Nanobody variants against an AbrB/MazE/SpoVT family protein

Our target is an AbrB/MazE/SpoVT family DNA-binding domain-containing protein from Actinomycetota: MKANRAFRLLVAREGRGPAIFAPRDRLDRVEVVEIDSGESVLFWDLPPREARRLANALREDMALMEAADFLDAWRSAQE

Our starting nanobody, numbered sequentially rather than by an antibody scheme, is: EVQLVESGGGLVQPGGSLTLSCAASGFTFSTFDMAWYRQAPGKKRELVAGIDIGDSTNYDDSVKGRFTISRDNAKNSVYLQMNSLRAEDTAVYYCARAIFFSGGIIVGVWGQGTLVTVSS

This is the structural model for those sequences.
Amino acid sequence: MKANRAFRLLVAREGRGPAIFAPRDRLDRVEVVEIDSGESVLFWDLPPREARRLANALREDMALMEAADFLDAWRSAQE
Amino acid sequence: EVQLVESGGGLVQPGGSLTLSCAASGFTFSTFDMAWYRQAPGKKRELVAGIDIGDSTNYDDSVKGRFTISRDNAKNSVYLQMNSLRAEDTAVYYCARAIFFSGGIIVGVWGQGTLVTVSS
């Protein structure tokens, strides 16, 4: 099973606040969630450009790797 | 299959030189930052050199002036030229596919490693 059938990639903006008073757009959350359980298995908080790069890397690997291999590869990066 | 395969390790005398190569496959090579790490016995794996998608390089202070990282997007390869080798450079060297950001480096793919031994 390819990883994109077992996991879902989510990207959310963090700390933006009300735009008119306190724009805080320093970090976005990149998160990988297991579809069957709803469990968050990986996450990162990164500046928006780096979050986009990471999300694109995750999306590519999720299409290319088997689910177990994907998780093994990326869990070490969580540190 | 996403893979990084290192080669070029071996036994070399102090003051000698080696070139490490890393062949990448199964992913869009040109959109990733690349790095070399090393791990000596009993020590943590440490960054040696990095090269970003714009060919900007960075080095650990212990190897500056002696090691040169380069990449060739046409060959999906990254290289580490190691000159003036010392006994303390003895380690397993790992190629890494990375994303460099202001707060650090995210490594999602590691090679198997190639052993470099510097000994008389």
């Amino acid at each position: 099973m390819k990883a994109n059938r077992a996991f879902r990639l989510l990207v959310a903006r963090e700390g933006r606040g009300p735009a008119i008073f306190a724009p805080r757009d320093r970090l976005d959350r990149v998160e990988v969630v297991e579809i069957d359980s709803g469990e968050s298995v990986l996450f990162w908080d990164l500046p928006p450009r780096e979050a986009r790069r990471l999300a694109n890397a995750l999306r590519e690997d999720m299409a290319l790797m088997e689910a177990a291999d994907f998780l093994d590869a990326w869990r070490s990066a969580q540190e | 299959e996403v893979q990084l395969v290192e080669s070029g390790g071996g036994l070399v005398q102090p003051g000698g030189s080696l070139t490490l190569s890393c062949a990448a496959s199964g992913f869009t090579f040109s959109t990733f930052d690349m790095a070399w790490y090393r791990q000596a016995p009993g020590k943590k794996r440490e960054l040696v050199a990095g090269i970003d998608i714009g060919d900007s390089t960075n080095y650990d202070d212990s190897v500056k002036g002696r090691f040169t990282i380069s990449r060739d997007n046409a060959k999906n390869s990254v290289y580490l030229q190691m000159n003036s080798l010392r006994a303390e450079d003895t380690a397993v060297y790992y190629c890494a596919r990375a994303i460099f950001f202001s707060g650090g480096i995210i490594v999602g793919v590691w090679g198997q490693g190639t052993l470099v031994t510097v000994s008389s």

Every structure and outcome here is a computed prediction, not a measurement.

The first candidate swaps valine 109 to threonine in the binder's CDR3 loop, and predicted affinity hardly moves. Val109 only grazes the target's Asp61, and threonine finds no stable partner. The binder's framework residue Val2 also loses contact with the target's Leu64, at no apparent cost. The starting design remains the current lead.

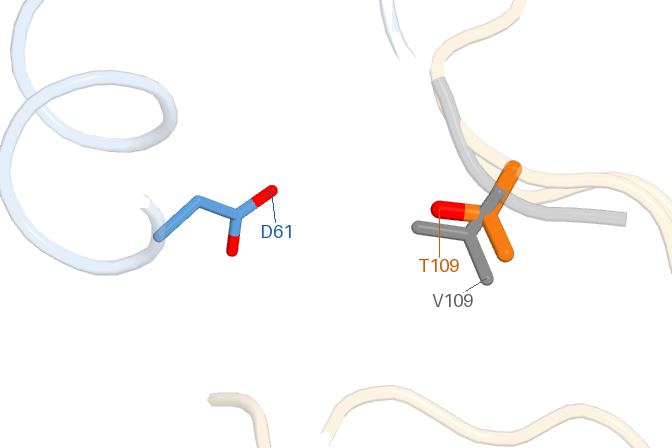
Valine 109 (gray) to threonine (orange), with the target's Asp61 (blue). In every panel, a dashed line is a polar contact in that particular model; the text counts only contacts that most of the models share.

Next we take arginine 97 to histidine, also in CDR3, and computed binding goes down. Arg97 forms a salt bridge with the target's Asp61. The variant cannot be placed reliably, but a shorter, mostly neutral histidine is probably a poor partner for that acid.

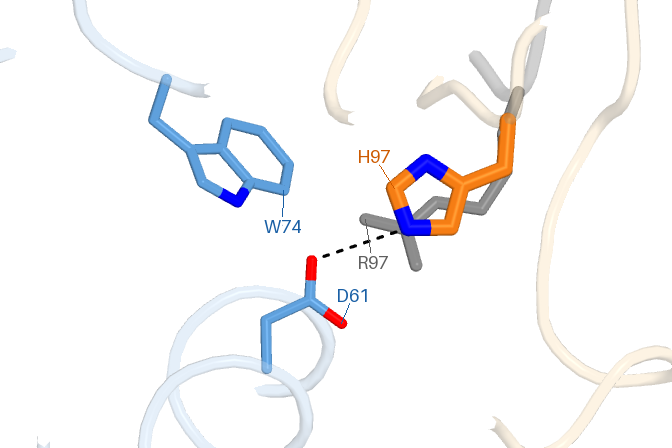
Arginine 97 to histidine, with the target's Asp61 and Trp74.

In CDR1, glycine 26 to serine leaves the prediction about level. Both residues merely brush the target's Leu64, so the added hydroxyl seems to have little to do. We keep glycine.

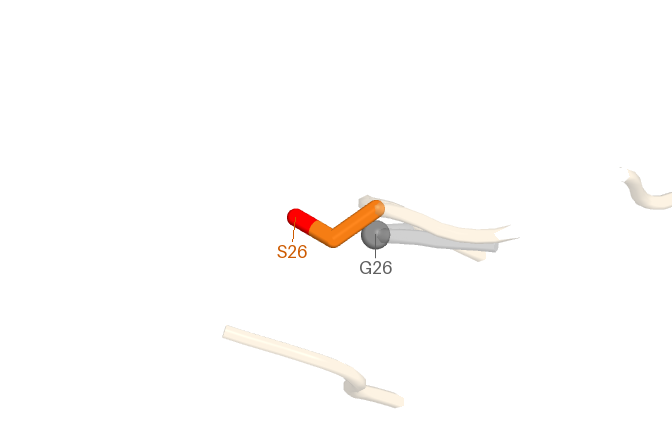
Glycine 26 to serine, with no target residue near enough to draw.

With arginine 97 to asparagine, predicted affinity decreases sharply. There is no trustworthy pose to inspect, but a short, neutral amide cannot reproduce the salt bridge to the target's Asp61, which is the likely cost.

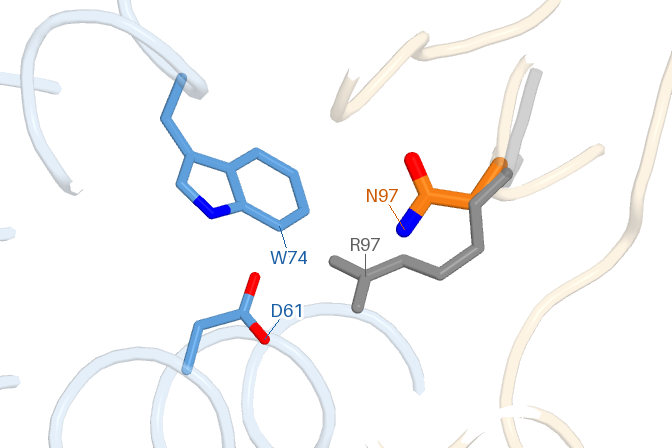
Arginine 97 to asparagine, with the target's Asp61 and Trp74.

Swapping phenylalanine 27 to tyrosine in CDR1 leaves computed binding much the same. Either ring lightly touches the target's Glu60 and Leu64, and the binder's Val2 again slips away from Leu64. The hydroxyl appears tolerated, but the current lead stands.

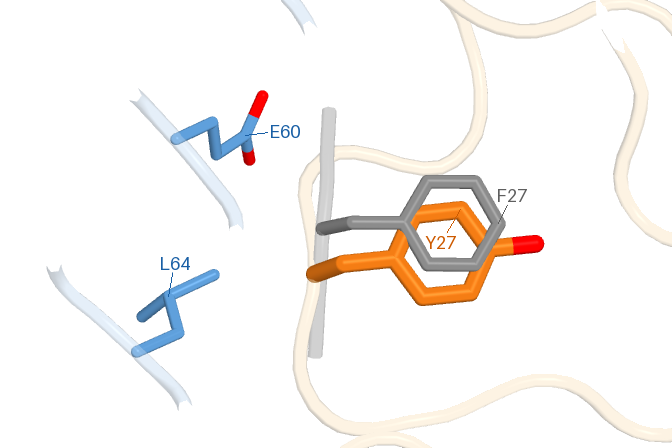
Phenylalanine 27 to tyrosine, beside the target's Glu60 and Leu64.

Now take isoleucine 99 to leucine in CDR3. Predicted affinity increases greatly. Both isomers rest against the target's helical residues Arg53 and Leu54, but the surroundings change. The binder's Phe101, already against the target's Leu46 and Glu50, now reaches Arg53 and Leu54 too, while the binder's Ile106 lets go of Leu54. Moving the side chain's branch away from the backbone may let the nearby ring settle more snugly. This candidate becomes the current lead.

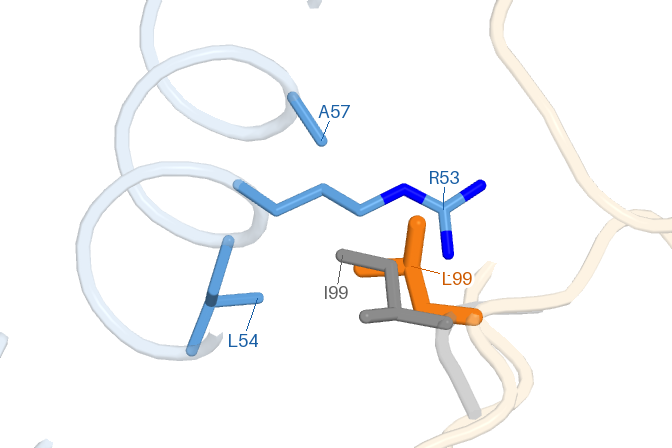
Isoleucine 99 to leucine, with the target's Arg53, Leu54 and Ala57.

On that background, phenylalanine 27 to arginine comes out far behind in the prediction. Arginine holds no lasting contact with the target. The binder's Thr28 still touches the target's Glu60 but loses its backbone and side-chain hydrogen bonds to it, and the binder's Val2 leaves the target's Met65. Although the ring contacts little itself, it may hold its neighbors in position.

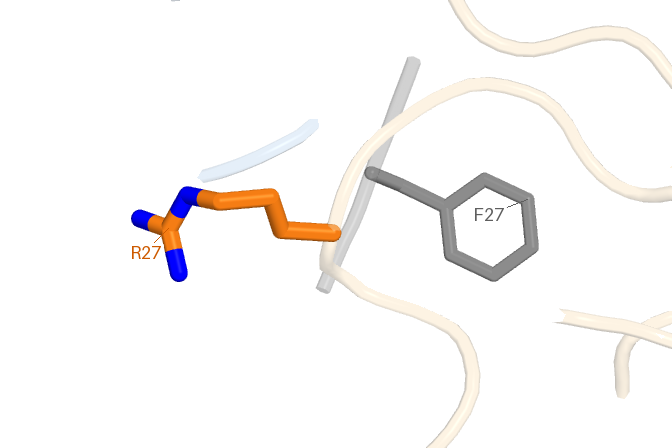
Phenylalanine 27 to arginine, with the old binder laid onto the new pose and no target residue close enough to show.

Change arginine 97 to lysine, and we expect a weaker binder. The salt bridge to the target's Asp61 survives, so positive charge alone seems insufficient. Arginine's broad, flat guanidinium group may offer hydrogen-bonding geometry that lysine's amine cannot match.

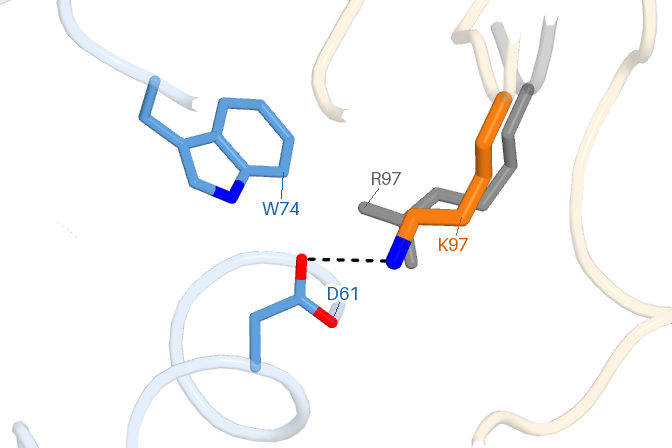
Arginine 97 to lysine, with the target's Asp61 and Trp74.

For aspartate 33 to serine in CDR1, computed binding goes down steeply. A salt bridge to the target's Arg53 dwindles to a faint touch, and the binder's Thr31 loses its backbone hydrogen bond to that arginine. The binder's Asp52 picks up a salt bridge to Arg53, and its Ile106 returns to the target's Leu54, but these evidently do not compensate.

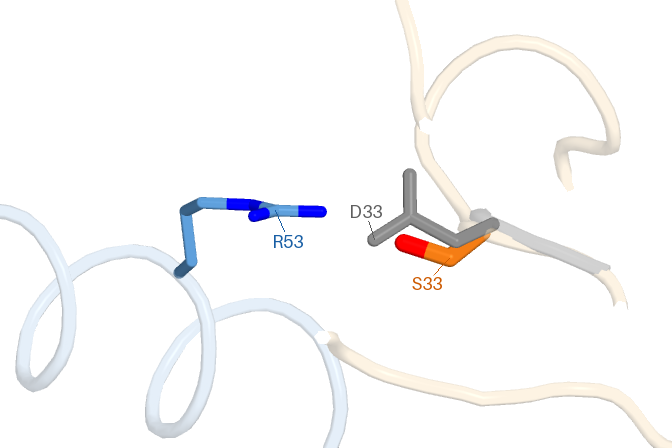
Aspartate 33 to serine, with the target's Arg53.

The candidate with phenylalanine 27 to leucine is expected to be a much weaker binder. Its pose is too uncertain to read contacts from. Since tyrosine is tolerated while arginine and leucine are not, we can infer that the loop needs an aromatic ring here, beyond simple hydrophobicity.

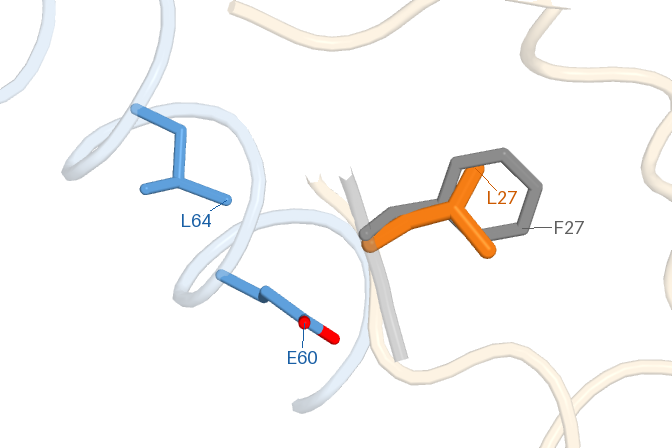
Phenylalanine 27 to leucine, with the target's Glu60 and Leu64.

When we swap leucine 99 to tyrosine, predicted affinity decreases by a wide margin. Tyrosine still lies against the target's Arg53 and Leu54 and adds a hydrogen bond to the backbone of Glu50, while the binder's Ile106 gains contact with the target's Trp74 and Ala77. Yet the binder's Phe101 loses Arg53 and Leu54, the very contacts that arrived with leucine. The larger ring may be crowding it out.

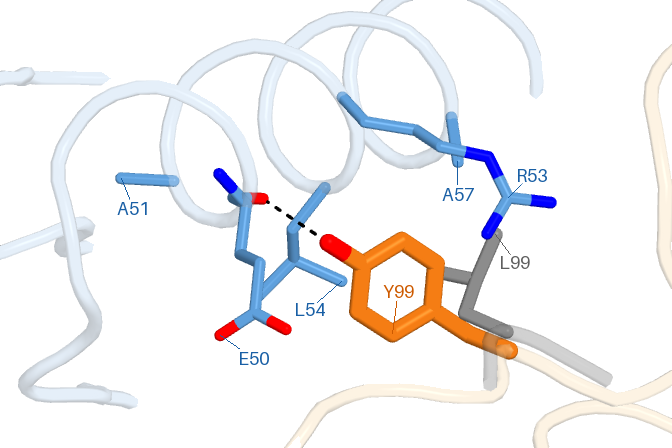
Leucine 99 to tyrosine, among the target's Glu50, Ala51, Arg53, Leu54 and Ala57.

Glycine 26 to alanine comes out ahead in the prediction. Both residues only skim the target's Leu64, so the contacts do not explain the gain. A methyl group might steady the loop, although serine, also less flexible than glycine, gave no benefit in the starting design. Ala26 joins Leu99 in the current lead.

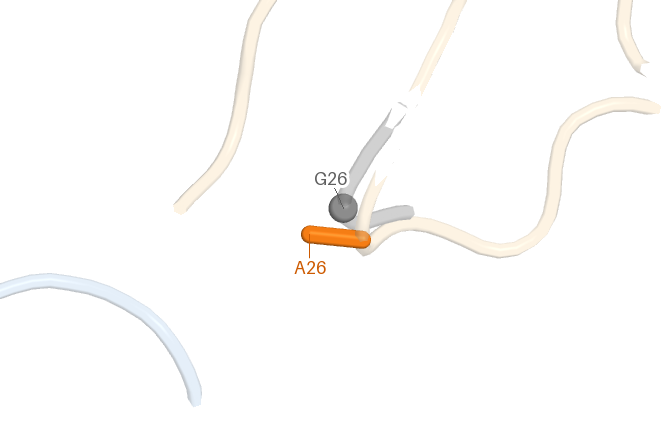
Glycine 26 to alanine, with no target residue near enough to draw.

In CDR3 we change glycine 108 to serine, and computed binding goes up. Glycine sits at the fringe of the target's Ala73 and Ala77, whereas serine nestles against Trp74. A small side chain plausibly fills a gap beside that ring. We carry Ser108 forward as well.

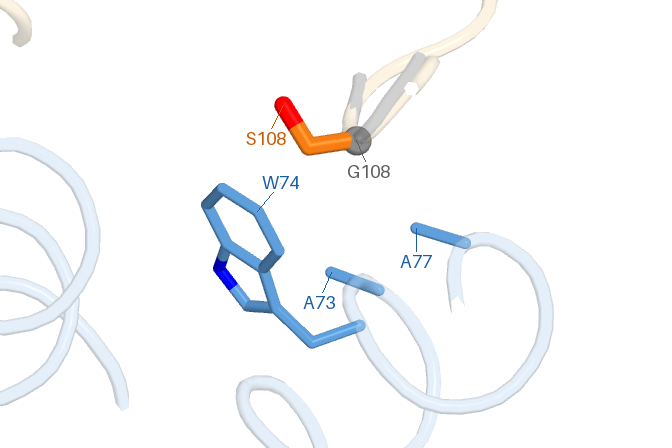
Glycine 108 to serine, with the target's Ala73, Trp74 and Ala77.

Serine 102 to aspartate, in the same loop, makes little difference to predicted affinity. Serine hydrogen-bonds to the target's Glu50 through both backbone and side chain. Aspartate keeps only the backbone bond and brings like charges close together. We might expect a penalty, and the contacts do not tell us why none appears. Serine stays.

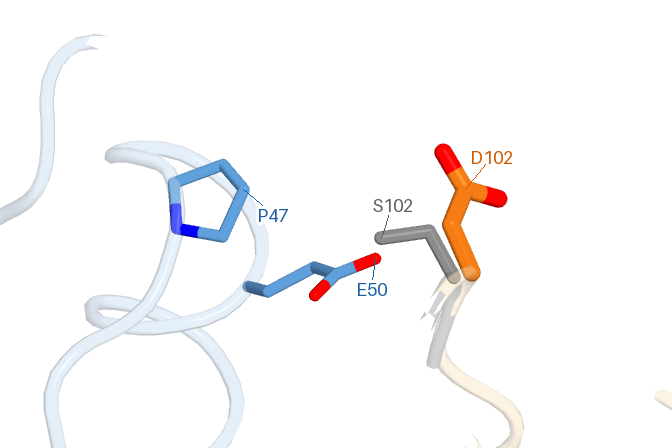
Serine 102 to aspartate, near the target's Pro47 and Glu50.

Taking aspartate 33 to glutamine puts the candidate far behind in the prediction. The salt bridge to the target's Arg53 becomes a hydrogen bond. On the binder, Phe100 gains a backbone bond to that arginine, but Thr31 and Leu99 lose their hold on it, and Val2 leaves the target's Leu64. Together with the serine result, this suggests that the negative charge matters.

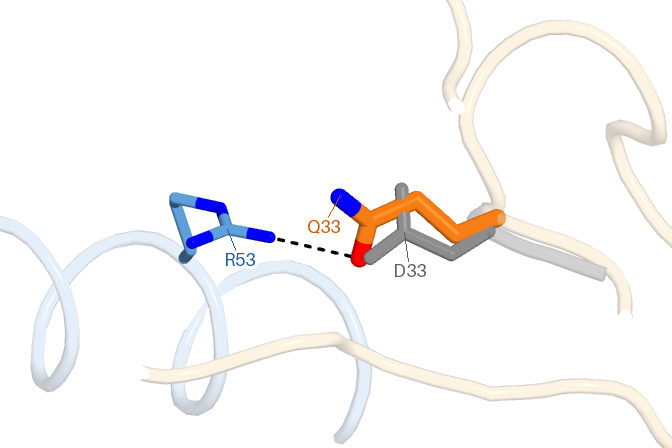
Aspartate 33 to glutamine, with the target's Arg53.

With serine 102 to histidine, computed binding holds roughly steady, and the current lead is unchanged. Again the side-chain hydrogen bond to the target's Glu50 disappears while the backbone bond persists. The backbone is probably what counts at this position.

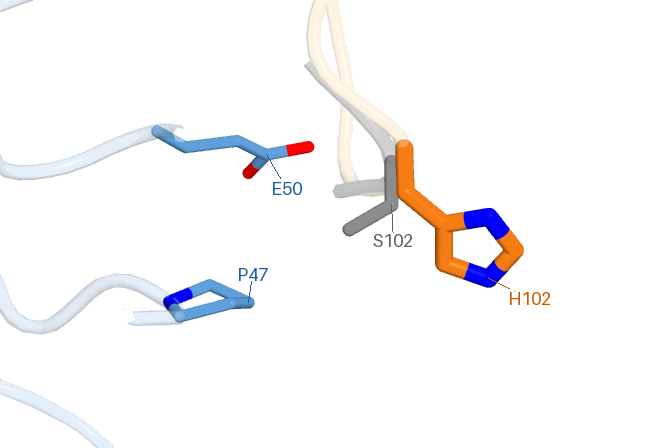
Serine 102 to histidine, near the target's Pro47 and Glu50.

Swap serine 108 to tyrosine, and predicted affinity decreases heavily. No dependable pose emerges, so we can only infer that the space beside the target's Trp74 accommodates serine but not a bulky ring.

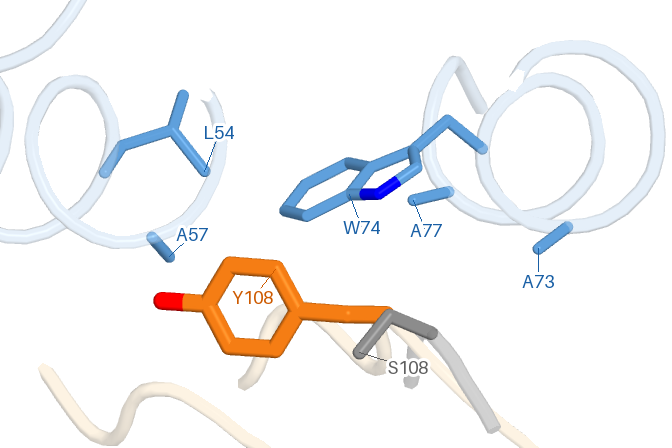
Serine 108 to tyrosine, among the target's Leu54, Ala57, Ala73, Trp74 and Ala77.

Phenylalanine 32 to tyrosine, in CDR1, comes out about even in the prediction. The ring stays against the target's Ala57, and the hydroxyl adds a hydrogen bond to Glu60. That bond may only repay the cost of taking both groups away from water. We keep phenylalanine.

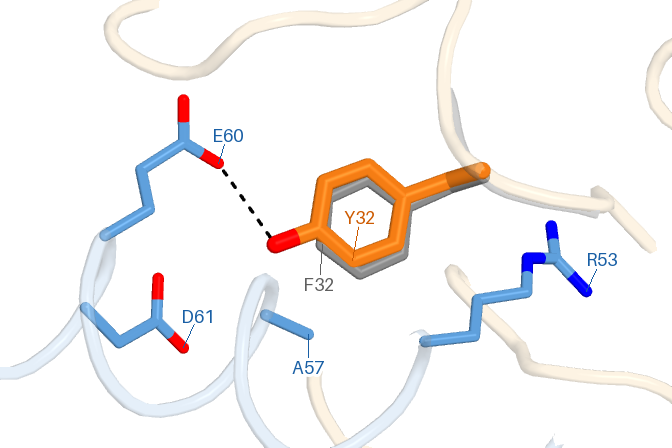
Phenylalanine 32 to tyrosine, with the target's Arg53, Ala57, Glu60 and Asp61.

The best design overall carries Ala26, Leu99 and Ser108. Its interface is modelled with confidence, and it is expected to be a much stronger binder than the start. Its sequence is: EVQLVESGGGLVQPGGSLTLSCAASAFTFSTFDMAWYRQAPGKKRELVAGIDIGDSTNYDDSVKGRFTISRDNAKNSVYLQMNSLRAEDTAVYYCARALFFSGGIIVSVWGQGTLVTVSS

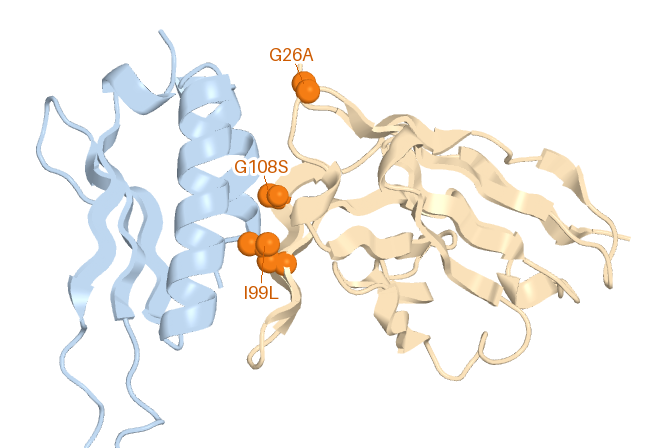
The final complex, with the target pale blue, the binder pale orange and the side chains that differ from the start as orange spheres.

So what does this target want from a binder? On its largely helical site, the predictions favor two specific charge pairs: the binder's Asp33 with the target's Arg53, and the binder's Arg97 with the target's Asp61. They also favor closely fitted packing from CDR3, with leucine at 99 and the Phe101 ring against the target's Arg53 and Leu54, and a small serine at 108 against the target's Trp74.

In CDR1, they favor alanine at 26, an aromatic ring at 27 that may support Thr28's hydrogen bonds to the target's Glu60, and either phenylalanine or tyrosine at 32 over the target's Ala57. Binder positions 102 and 109 tolerate the swaps tried. The predictions argue against neutralizing Asp33, replacing Arg97 even with lysine, removing the ring at 27, or putting something as bulky as tyrosine at 99 or 108.